# Tuning a nanobody against a Prochlorococcus acetyltransferase

The target is a GCN5-related N-acetyltransferase from the marine cyanobacterium *Prochlorococcus*, and the sequence used here may cover just one domain. The site is a helix bearing both hydrophobic and charged side chains, together with the strands beside it.

Target sequence: MQDGRCNNKQLSRLMIHELNTPSELNEAYGLIRHLHPKLGKADFISRLGLQRNDHGYVLLGLFQDLNPTDQKQLSSLAVLAGYRLASSLSLGTYFYLGDLVTNPTYQGQGLAVQMLRYLEAIARDAGCRQIHLDAGVERFGAHRFYAKQGFNIVFHHFAKELG

Starting nanobody: EVQLVESGGGLVQAGGSLRLSCAASGFTFSSGFMGWYRQAPGKQRVVVASILPGGQPLYPDSVKGRFTISRDNAKNTVYLQMNSLKPEDTAVYYCAKRDGEDLDKKHWGQGTQVTVSS

Predicted complex (target, then binder):
């Protein structure tokens, strides 16, 4: 049996771009729910809007064109990433990765790594010396992924309920 | 084949302005992750501006507020508007496109000289 997932590159082509249209945001909601299962669609749209307007949040999609030679050219949102360029007294301008989620159908193909390399290029060109993110303490798979990608734990995130 | 041709360089006095253009061909321009880089004598080539396919510009702090990158997808052209030029901006300026498959690889133009006299 041929391992077609490794060597069939003529059947797919990667494309990364910002998600803006209602159709694109509907697709994005389908993925973001895996990372934020309690988030409703109306809240997703309104909170994304506020983050874009007030904090410069950018939502990117990596699309995989499954059959580039097929007349019915199908592509699917494979990886969703959200980021902002931020500033602090200690770091100056730095890159904050707020969301990164891979469509379960496309897991195990290195696509999240490809998105991360794209984000790193953005960060370097913007003059950022570091990329920062937070991952919930229970998300052991994410911790392993980021450790493999060279991230180190540099802060503890503290939260307090306000009652 | 990706081809990038820069123009608009020249000699200008400190405080002046120049606009560089980069005519691009050989790829789907609207999908290009494009940038301007410069190389001063004896130094490494460094980014001065980048522009994402969707038009979002990226600038390091050293030029922020003085340089503006833009793109015109109808003309397959990237521009760099340089204002308030200083002698330390003297360099060869290169247009570049990040490769679609290996983002560490860049396709370069031949460069255009910018000289800022004091």
């Amino acid at each position: 049996m041929q391992d077609g997932r490794c060597n069939n590159k003529q059947l797919s082509r990667l494309m990364i771009h910002e998600l803006n249209t209602p159709s694109e945001l509907n697709e994005a909601y389908g993925l973001i729910r895996h990372l934020h299962p309690k988030l409703g669609k109306a809240d997703f749209i309104s909170r994304l809007g506020l983050q874009r307007n007030d904090h410069g949040y950018v939502l990117l999609g990596l699309f995989q064109d499954l059959n580039p030679t097929d007349q019915k050219q199908l592509s699917s949102l494979a990886v969703l990433a959200g980021y902002r360029l931020a500033s602090s007294l200690s770091l100056g301008t730095y890159f904050y990765l707020g969301d990164l989620v891979t469509n379960p159908t496309y897991q195990g193909q290195g696509l999240a790594v490809q998105m991360l390399r794209y984000l790193e290029a953005i960060a370097r060109d913007a003059g950022c010396r570091q990329i920062h993110l937070d991952a919930g303490v229970e998300r052991f798979g994410a911790h392993r992924f980021y450790a493999k990608q060279g991230f180190n734990i540099v802060f503890h995130h503290f939260a307090k309920e306000l009652g | 084949e990706v081809q990038l041709v820069e123009s608009g360089g020249g000699l200008v006095q400190a405080g002046g302005s120049l606009r560089l253009s980069c005519a691009a061909s050989g790829f789907t321009f609207s999908s290009g992750f494009m940038g301007w880089y410069r190389q001063a004598p004896g130094k490494q080539r460094v980014v001065v501006a980048s522009i994402l396919p969707g038009g979002q510009p990226l600038y390091p702090d050293s030029v922020k507020g003085r340089f503006t990158i833009s793109r015109d997808n109808a003309k397959n052209t990237v521009y760099l508007q340089m204002n308030s030029l200083k002698p330390e901006d003297t360099a060869v300026y290169y247009c570049a496109k990040r490769d679609g498959e290996d983002l560490d690889k860049k396709h370069w133009g031949q460069g255009t000289q910018v000289t800022v006299s004091s």

At the start, the nanobody's Phe33, Leu52, Leu58 and Leu103 cover a hydrophobic patch formed by target Tyr118, Ala121, Ile122 and Ala126. Binder Ser50 and Arg98 engage target Asp125, while binder Asp102 and Asp104 reach arginines on the same helix. Numbering runs sequentially along each chain and follows no antibody scheme.

All structures and binding outcomes here are computed predictions, not lab measurements. Each variant makes one change to the incumbent, the best nanobody so far.

## Leu103 to Ile

Changing Leu103 to Ile in CDR3 raises predicted affinity, and this variant becomes the incumbent. Leucine rests against target Tyr118, whereas isoleucine also reaches Arg117. The two side chains are equal in size, so the gain probably comes from a shape that better suits the helix surface.

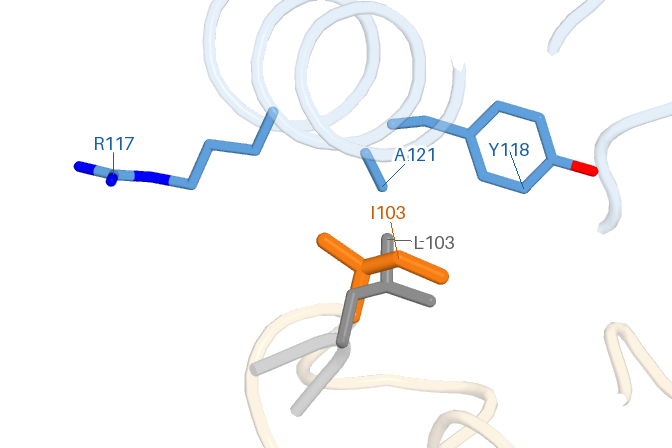
Leu103 to Ile, with the old side chain in gray, the new one in orange, and target Arg117, Tyr118 and Ala121 in blue. Throughout, dashed lines are the polar contacts of just the one model drawn; the text follows the consensus of the predictions, so the two can differ.

## Leu52 to Asp

With Leu52 changed to Asp in CDR2, computed binding goes down sharply. The leucine lies against target Ile122, but the variant cannot be placed reliably on the target. Burying a carboxylate against a hydrophobic side chain is a likely cost. Leu52 stays.

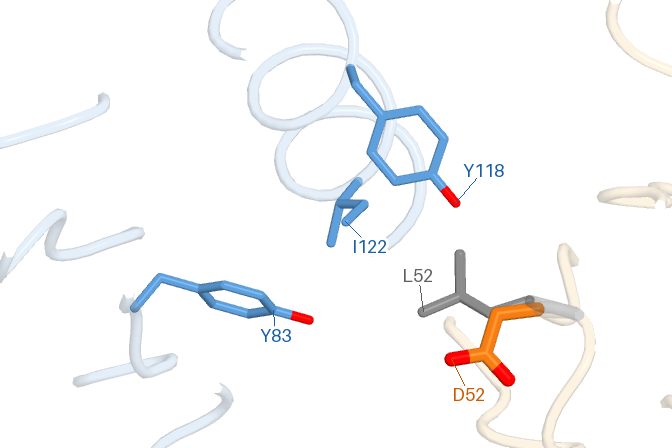
Leu52 to Asp, overlaid on the incumbent's pose beside target Tyr83, Tyr118 and Ile122.

## Tyr59 to His

Tyr59 to His, also in CDR2, is predicted to be harmless but no real help, so the incumbent stands. Tyrosine only grazes target Asp125, Ala126 and Gly127, and histidine still brushes the first two. Trading one ring for another seems to matter little at this edge of the interface.

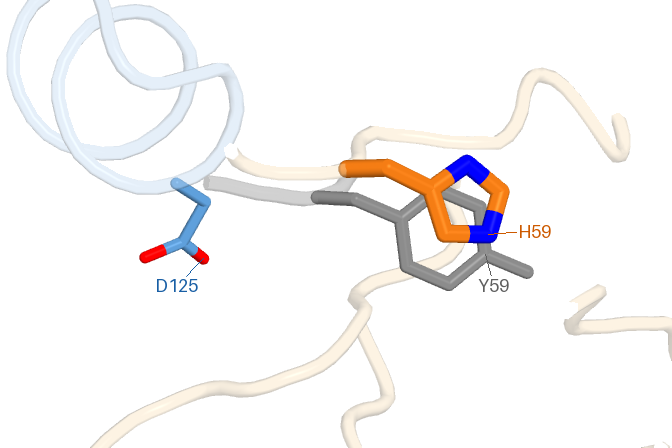
Tyr59 to His, shown with target Asp125.

## Ser50 to Trp

The modelled interface deteriorates badly when Ser50 in CDR2 becomes Trp, and the change is dropped. Serine sits against target Asp125 and hydrogen-bonds to it. The variant has no dependable pose, plausibly because the bulky indole removes the hydroxyl and crowds the helix.

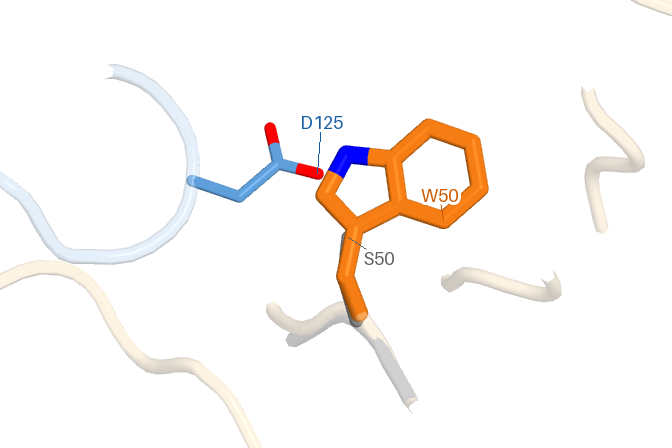
Ser50 to Trp, overlaid on the incumbent's pose next to target Asp125.

## Phe33 to Leu

Predicted affinity rises substantially with Phe33 to Leu in CDR1, giving a new incumbent. Phenylalanine spans target Tyr118, Ala121 and Ile122, while leucine keeps only Tyr118.

The nanobody shifts, however, and CDR2 gains contacts with a neighboring strand. Binder Leu52 now meets target Glu18, binder Pro53 meets target His17, and the backbone of binder Gly54 hydrogen-bonds to Glu18. The smaller side chain may let the whole nanobody settle into a better position, repaying the local loss.

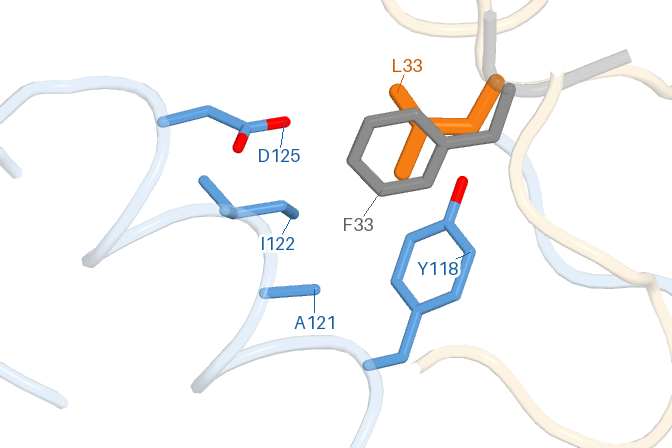
Phe33 to Leu among target Tyr118, Ala121, Ile122 and Asp125.

## Gln56 to Arg

Changing Gln56 to Arg in CDR2 leaves computed binding about level, and the incumbent is retained. In the shifted pose, glutamine touches target Val58 and makes a backbone hydrogen bond to Glu18. Arginine keeps Val58 and forms a salt bridge with Glu18, but the strand contacts of binder Leu52, Pro53 and Gly54 disappear. The gain and the losses appear to cancel.

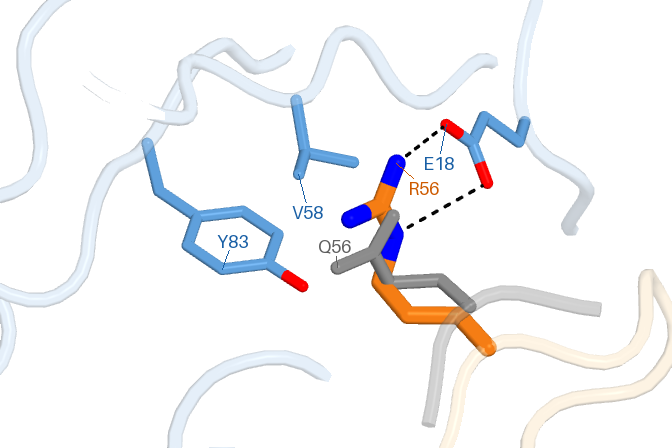
Gln56 to Arg near target Glu18, Val58 and Tyr83.

## Gly54 to Asn

Gly54 to Asn in CDR2 is predicted to be very harmful and is not kept. Glycine's backbone hydrogen bond to target Glu18 is lost, and the nanobody adopts a different pose in which asparagine skims target Arg52 and Gly56. The loop may need glycine's flexibility or small size to present its backbone to Glu18.

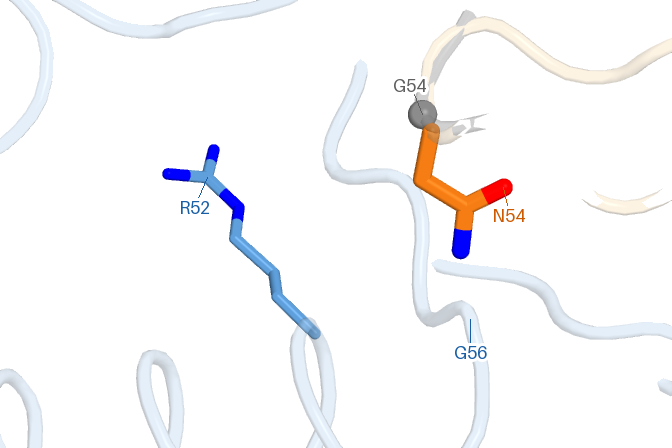
Gly54 to Asn with target Arg52 and Gly56, the incumbent overlaid on the variant's pose.

## Ser50 to Arg

Predicted affinity falls steeply when Ser50 becomes Arg, so serine remains. A positive charge might seem a natural partner for target Asp125, yet giving up serine's hydrogen bond leaves no credible bound arrangement. Together with the tryptophan result, this suggests that space here is too tight for a large side chain, even one of complementary charge.

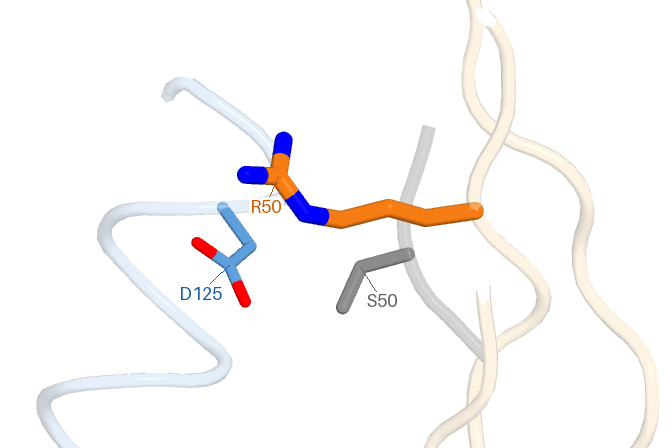
Ser50 to Arg, shown with target Asp125.

## Tyr59 to Val

The modelled interface improves with Tyr59 to Val, which joins Ile103 and Leu33 in the incumbent. Tyrosine has only glancing contact with target Asp125 and Ala126, and valine only with Ala126.

The gains lie elsewhere: binder Leu52 reaches target Tyr118, while in the framework Pro60 meets target Ala126 and Asp61 hydrogen-bonds to target Thr93. Unlike histidine, valine is small and branches next to the backbone, which may help its neighbors seat themselves.

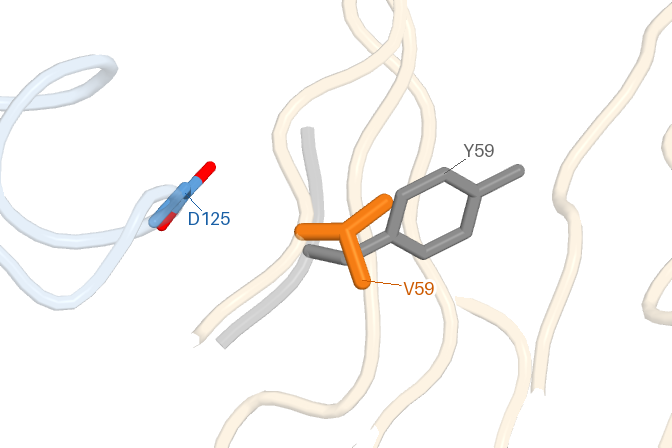
Tyr59 to Val, shown with target Asp125.

## Leu52 to Ile

Computed binding goes down with Leu52 to Ile, and leucine is retained. By now Leu52 bridges target Glu18, Tyr118 and Ile122, of which isoleucine holds only Ile122. Binder Pro53 also loses target His17, and binder Gly54 and Gly55 lose their backbone bonds to Glu18.

Binder Gln56 gains packing and a hydrogen bond with target Tyr83, apparently too little to compensate. The same swap that suits position 103 seems to cost needed reach here.

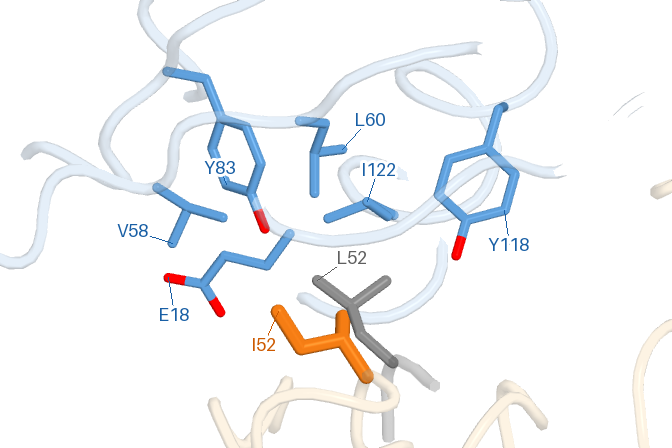
Leu52 to Ile amid target Glu18, Val58, Leu60, Tyr83, Tyr118 and Ile122.

## Leu52 to Met

Leu52 to Met brings a large fall in predicted affinity and is set aside. The nanobody docks differently, with methionine against target Tyr83 and Leu85 instead of Glu18, Tyr118 and Ile122. Hydrophobicity alone looks insufficient, as a long, unbranched chain may not fill the space the way leucine's forked tip does.

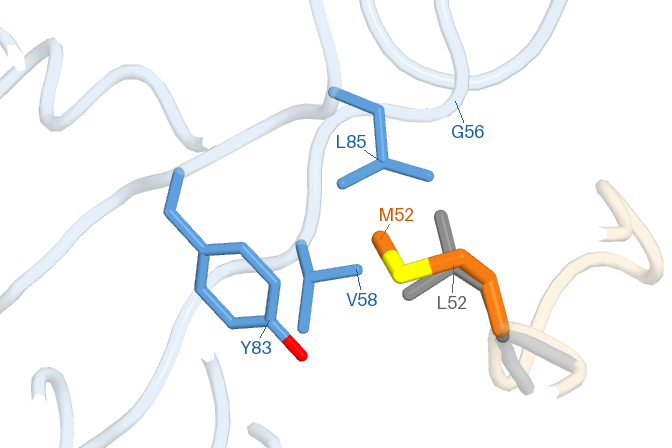
Leu52 to Met with target Gly56, Val58, Tyr83 and Leu85, the incumbent overlaid on the variant's pose.

## Leu58 to Gln

Changing Leu58 to Gln in CDR2 is predicted to be strongly harmful, so the incumbent holds. Leucine covers target Ile122, Asp125 and Ala126. Glutamine contacts target Leu85 instead, and binder Pro60 loses Ala126. A polar amide is probably a poor cover for this largely nonpolar part of the helix.

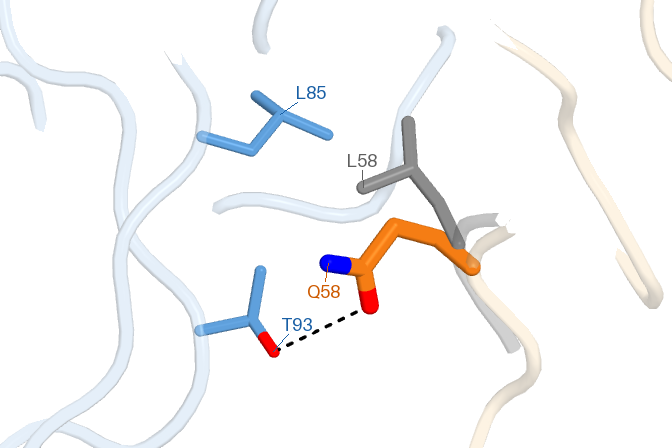
Leu58 to Gln with target Leu85 and Thr93, the incumbent overlaid on the variant's pose.

## Gly54 to Lys

When Gly54 becomes Lys, computed binding drops far below the incumbent's, and glycine stays. Lysine could in principle pair with target Glu18, but it ends up against target Arg52 in another pose, without the backbone bond. As with asparagine, adding a side chain seems to upset the loop's fit.

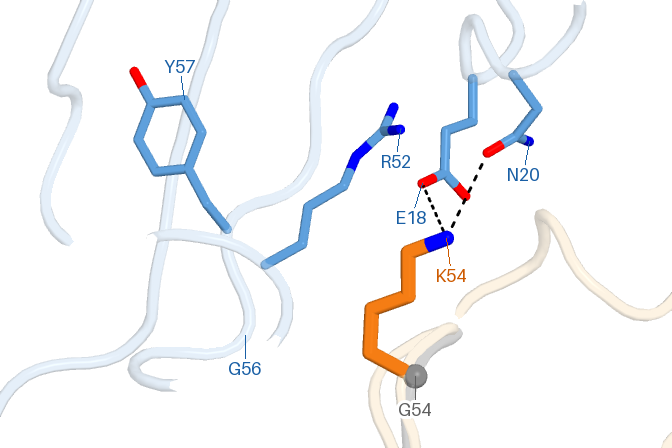
Gly54 to Lys with target Glu18, Asn20, Arg52, Gly56 and Tyr57, the incumbent overlaid on the variant's pose.

## Leu52 to Lys

The modelled interface deteriorates severely with Leu52 to Lys, which is discarded. Leucine's contacts with target Glu18, Tyr118 and Ile122 give way to an uncertain placement. Even with Glu18 nearby, this mostly hydrophobic spot appears no more welcoming to a positive charge than to a negative one.

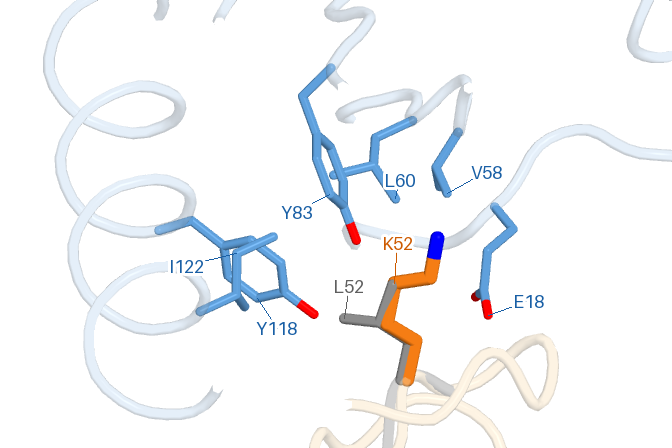
Leu52 to Lys, overlaid on the incumbent's pose among target Glu18, Val58, Leu60, Tyr83, Tyr118 and Ile122.

## Pro53 to Tyr

Pro53 to Tyr in CDR2 lowers predicted affinity greatly, so proline is kept. Proline leans on target His17, while the variant yields no trustworthy pose to inspect. The loop may depend on proline's rigidity, or tyrosine may be too large, and this one change cannot separate the two.

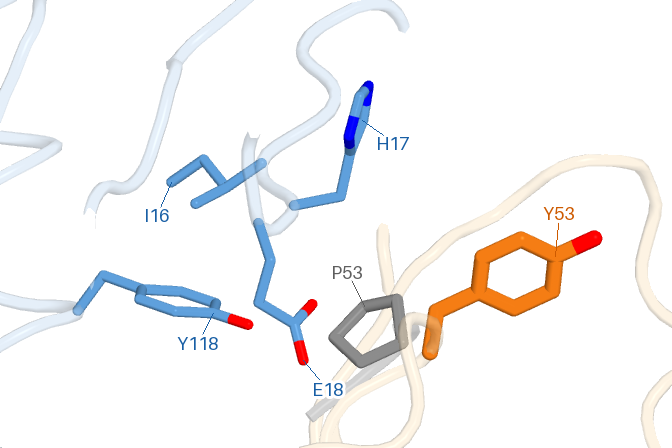
Pro53 to Tyr, overlaid on the incumbent's pose beside target Ile16, His17, Glu18 and Tyr118.

## Leu33 to Val

Computed binding goes down heavily with Leu33 to Val, leaving the incumbent in place. Leucine at this stage touches target Tyr118 and Ile122, and with valine no convincing complex emerges. Smaller is evidently not always better here: phenylalanine may hold the nanobody off, while valine may fall short of the helix.

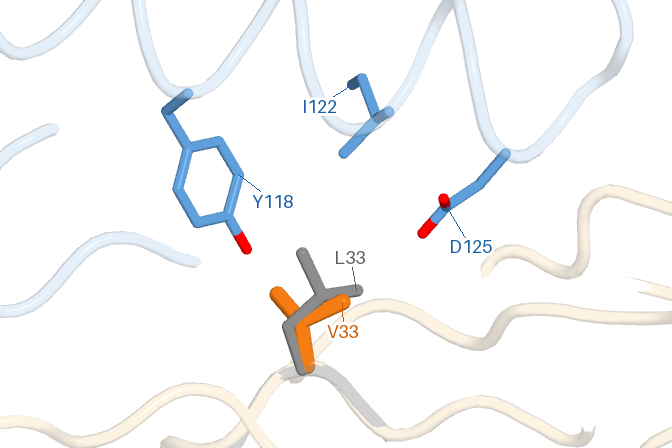
Leu33 to Val, overlaid on the incumbent's pose near target Tyr118, Ile122 and Asp125.

## Leu52 to Thr

Leu52 to Thr is predicted to be highly harmful and is not carried forward. In an altered pose, threonine meets target Leu85 and none of leucine's partners. Shorter and more polar, it probably cannot span the gap between target Glu18 and the helix.

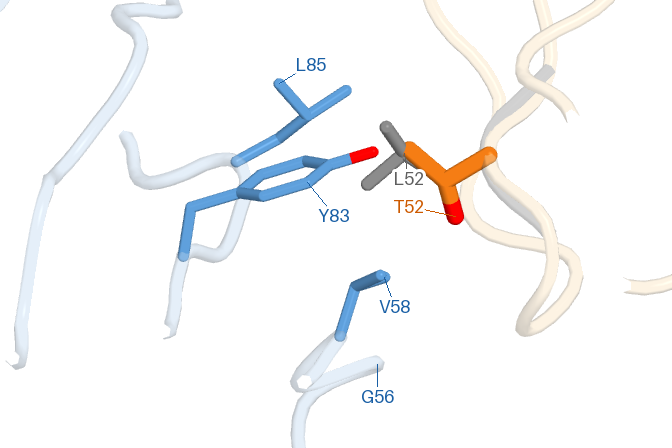
Leu52 to Thr with target Gly56, Val58, Tyr83 and Leu85, the incumbent overlaid on the variant's pose.

## Leu52 to Asn

With Leu52 changed to Asn, predicted affinity falls a long way, and leucine stays. The nanobody repositions so that asparagine touches target Val58 and hydrogen-bonds to the backbone of target Gly56, abandoning Glu18, Tyr118 and Ile122. Asparagine roughly shares leucine's outline, which suggests that nonpolar character matters as well as shape.

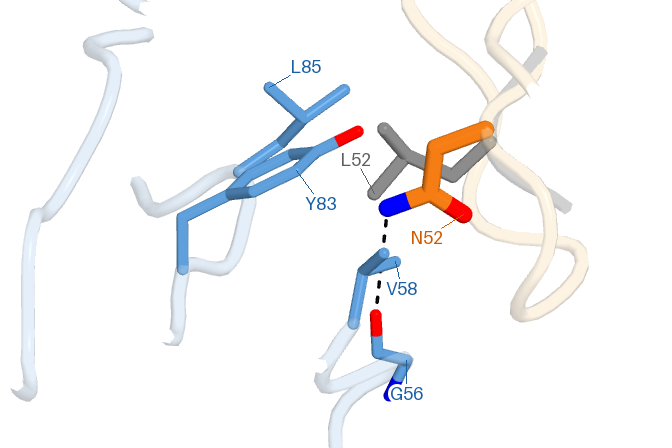
Leu52 to Asn with target Gly56, Val58, Tyr83 and Leu85, the incumbent overlaid on the variant's pose.

## What this target wants from a binder

The best design combines Phe33 to Leu, Tyr59 to Val and Leu103 to Ile. Its predicted binding is far better than the starting nanobody's, and its interface is modelled with confidence.

Final nanobody: EVQLVESGGGLVQAGGSLRLSCAASGFTFSSGLMGWYRQAPGKQRVVVASILPGGQPLVPDSVKGRFTISRDNAKNTVYLQMNSLKPEDTAVYYCAKRDGEDIDKKHWGQGTQVTVSS

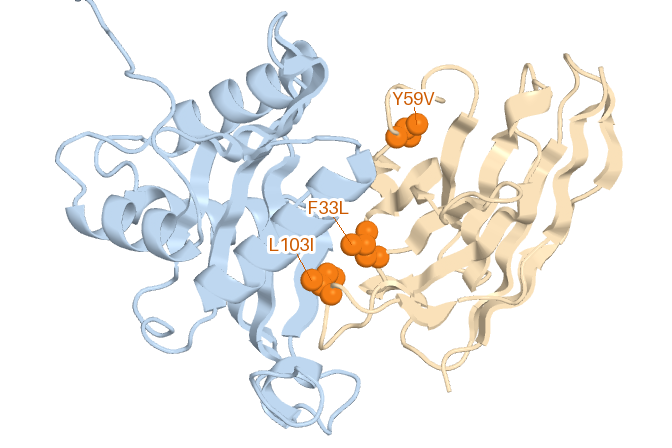
The final complex, with the target in pale blue, the binder in pale orange and the side chains that differ from the start as orange spheres.

The predictions favor closely fitted aliphatic side chains along the target helix: leucine at binder positions 33, 52 and 58, and isoleucine at 103. Position 52 links the helix to the adjacent strand, and every replacement tried there lowers computed binding.

Target Asp125 is served by the binder's small, hydrogen-bonding Ser50, packing from Val47 and a salt bridge from Arg98. At target His17 and Glu18, the favored partner is a compact loop, with Pro53 against the histidine and the backbones of Gly54, Gly55 and Gln56 bonding to the glutamate. Valine at binder position 59 seems to help indirectly, bringing Pro60 and Asp61 into play.

The predictions argue against bulk at position 50, charge or polarity at 52, glutamine at 58, shortening Leu33 to valine, and larger residues in place of Pro53 or Gly54. Nor do they reward adding a positive charge merely because a target carboxylate is near: at this site, fit appears to come first.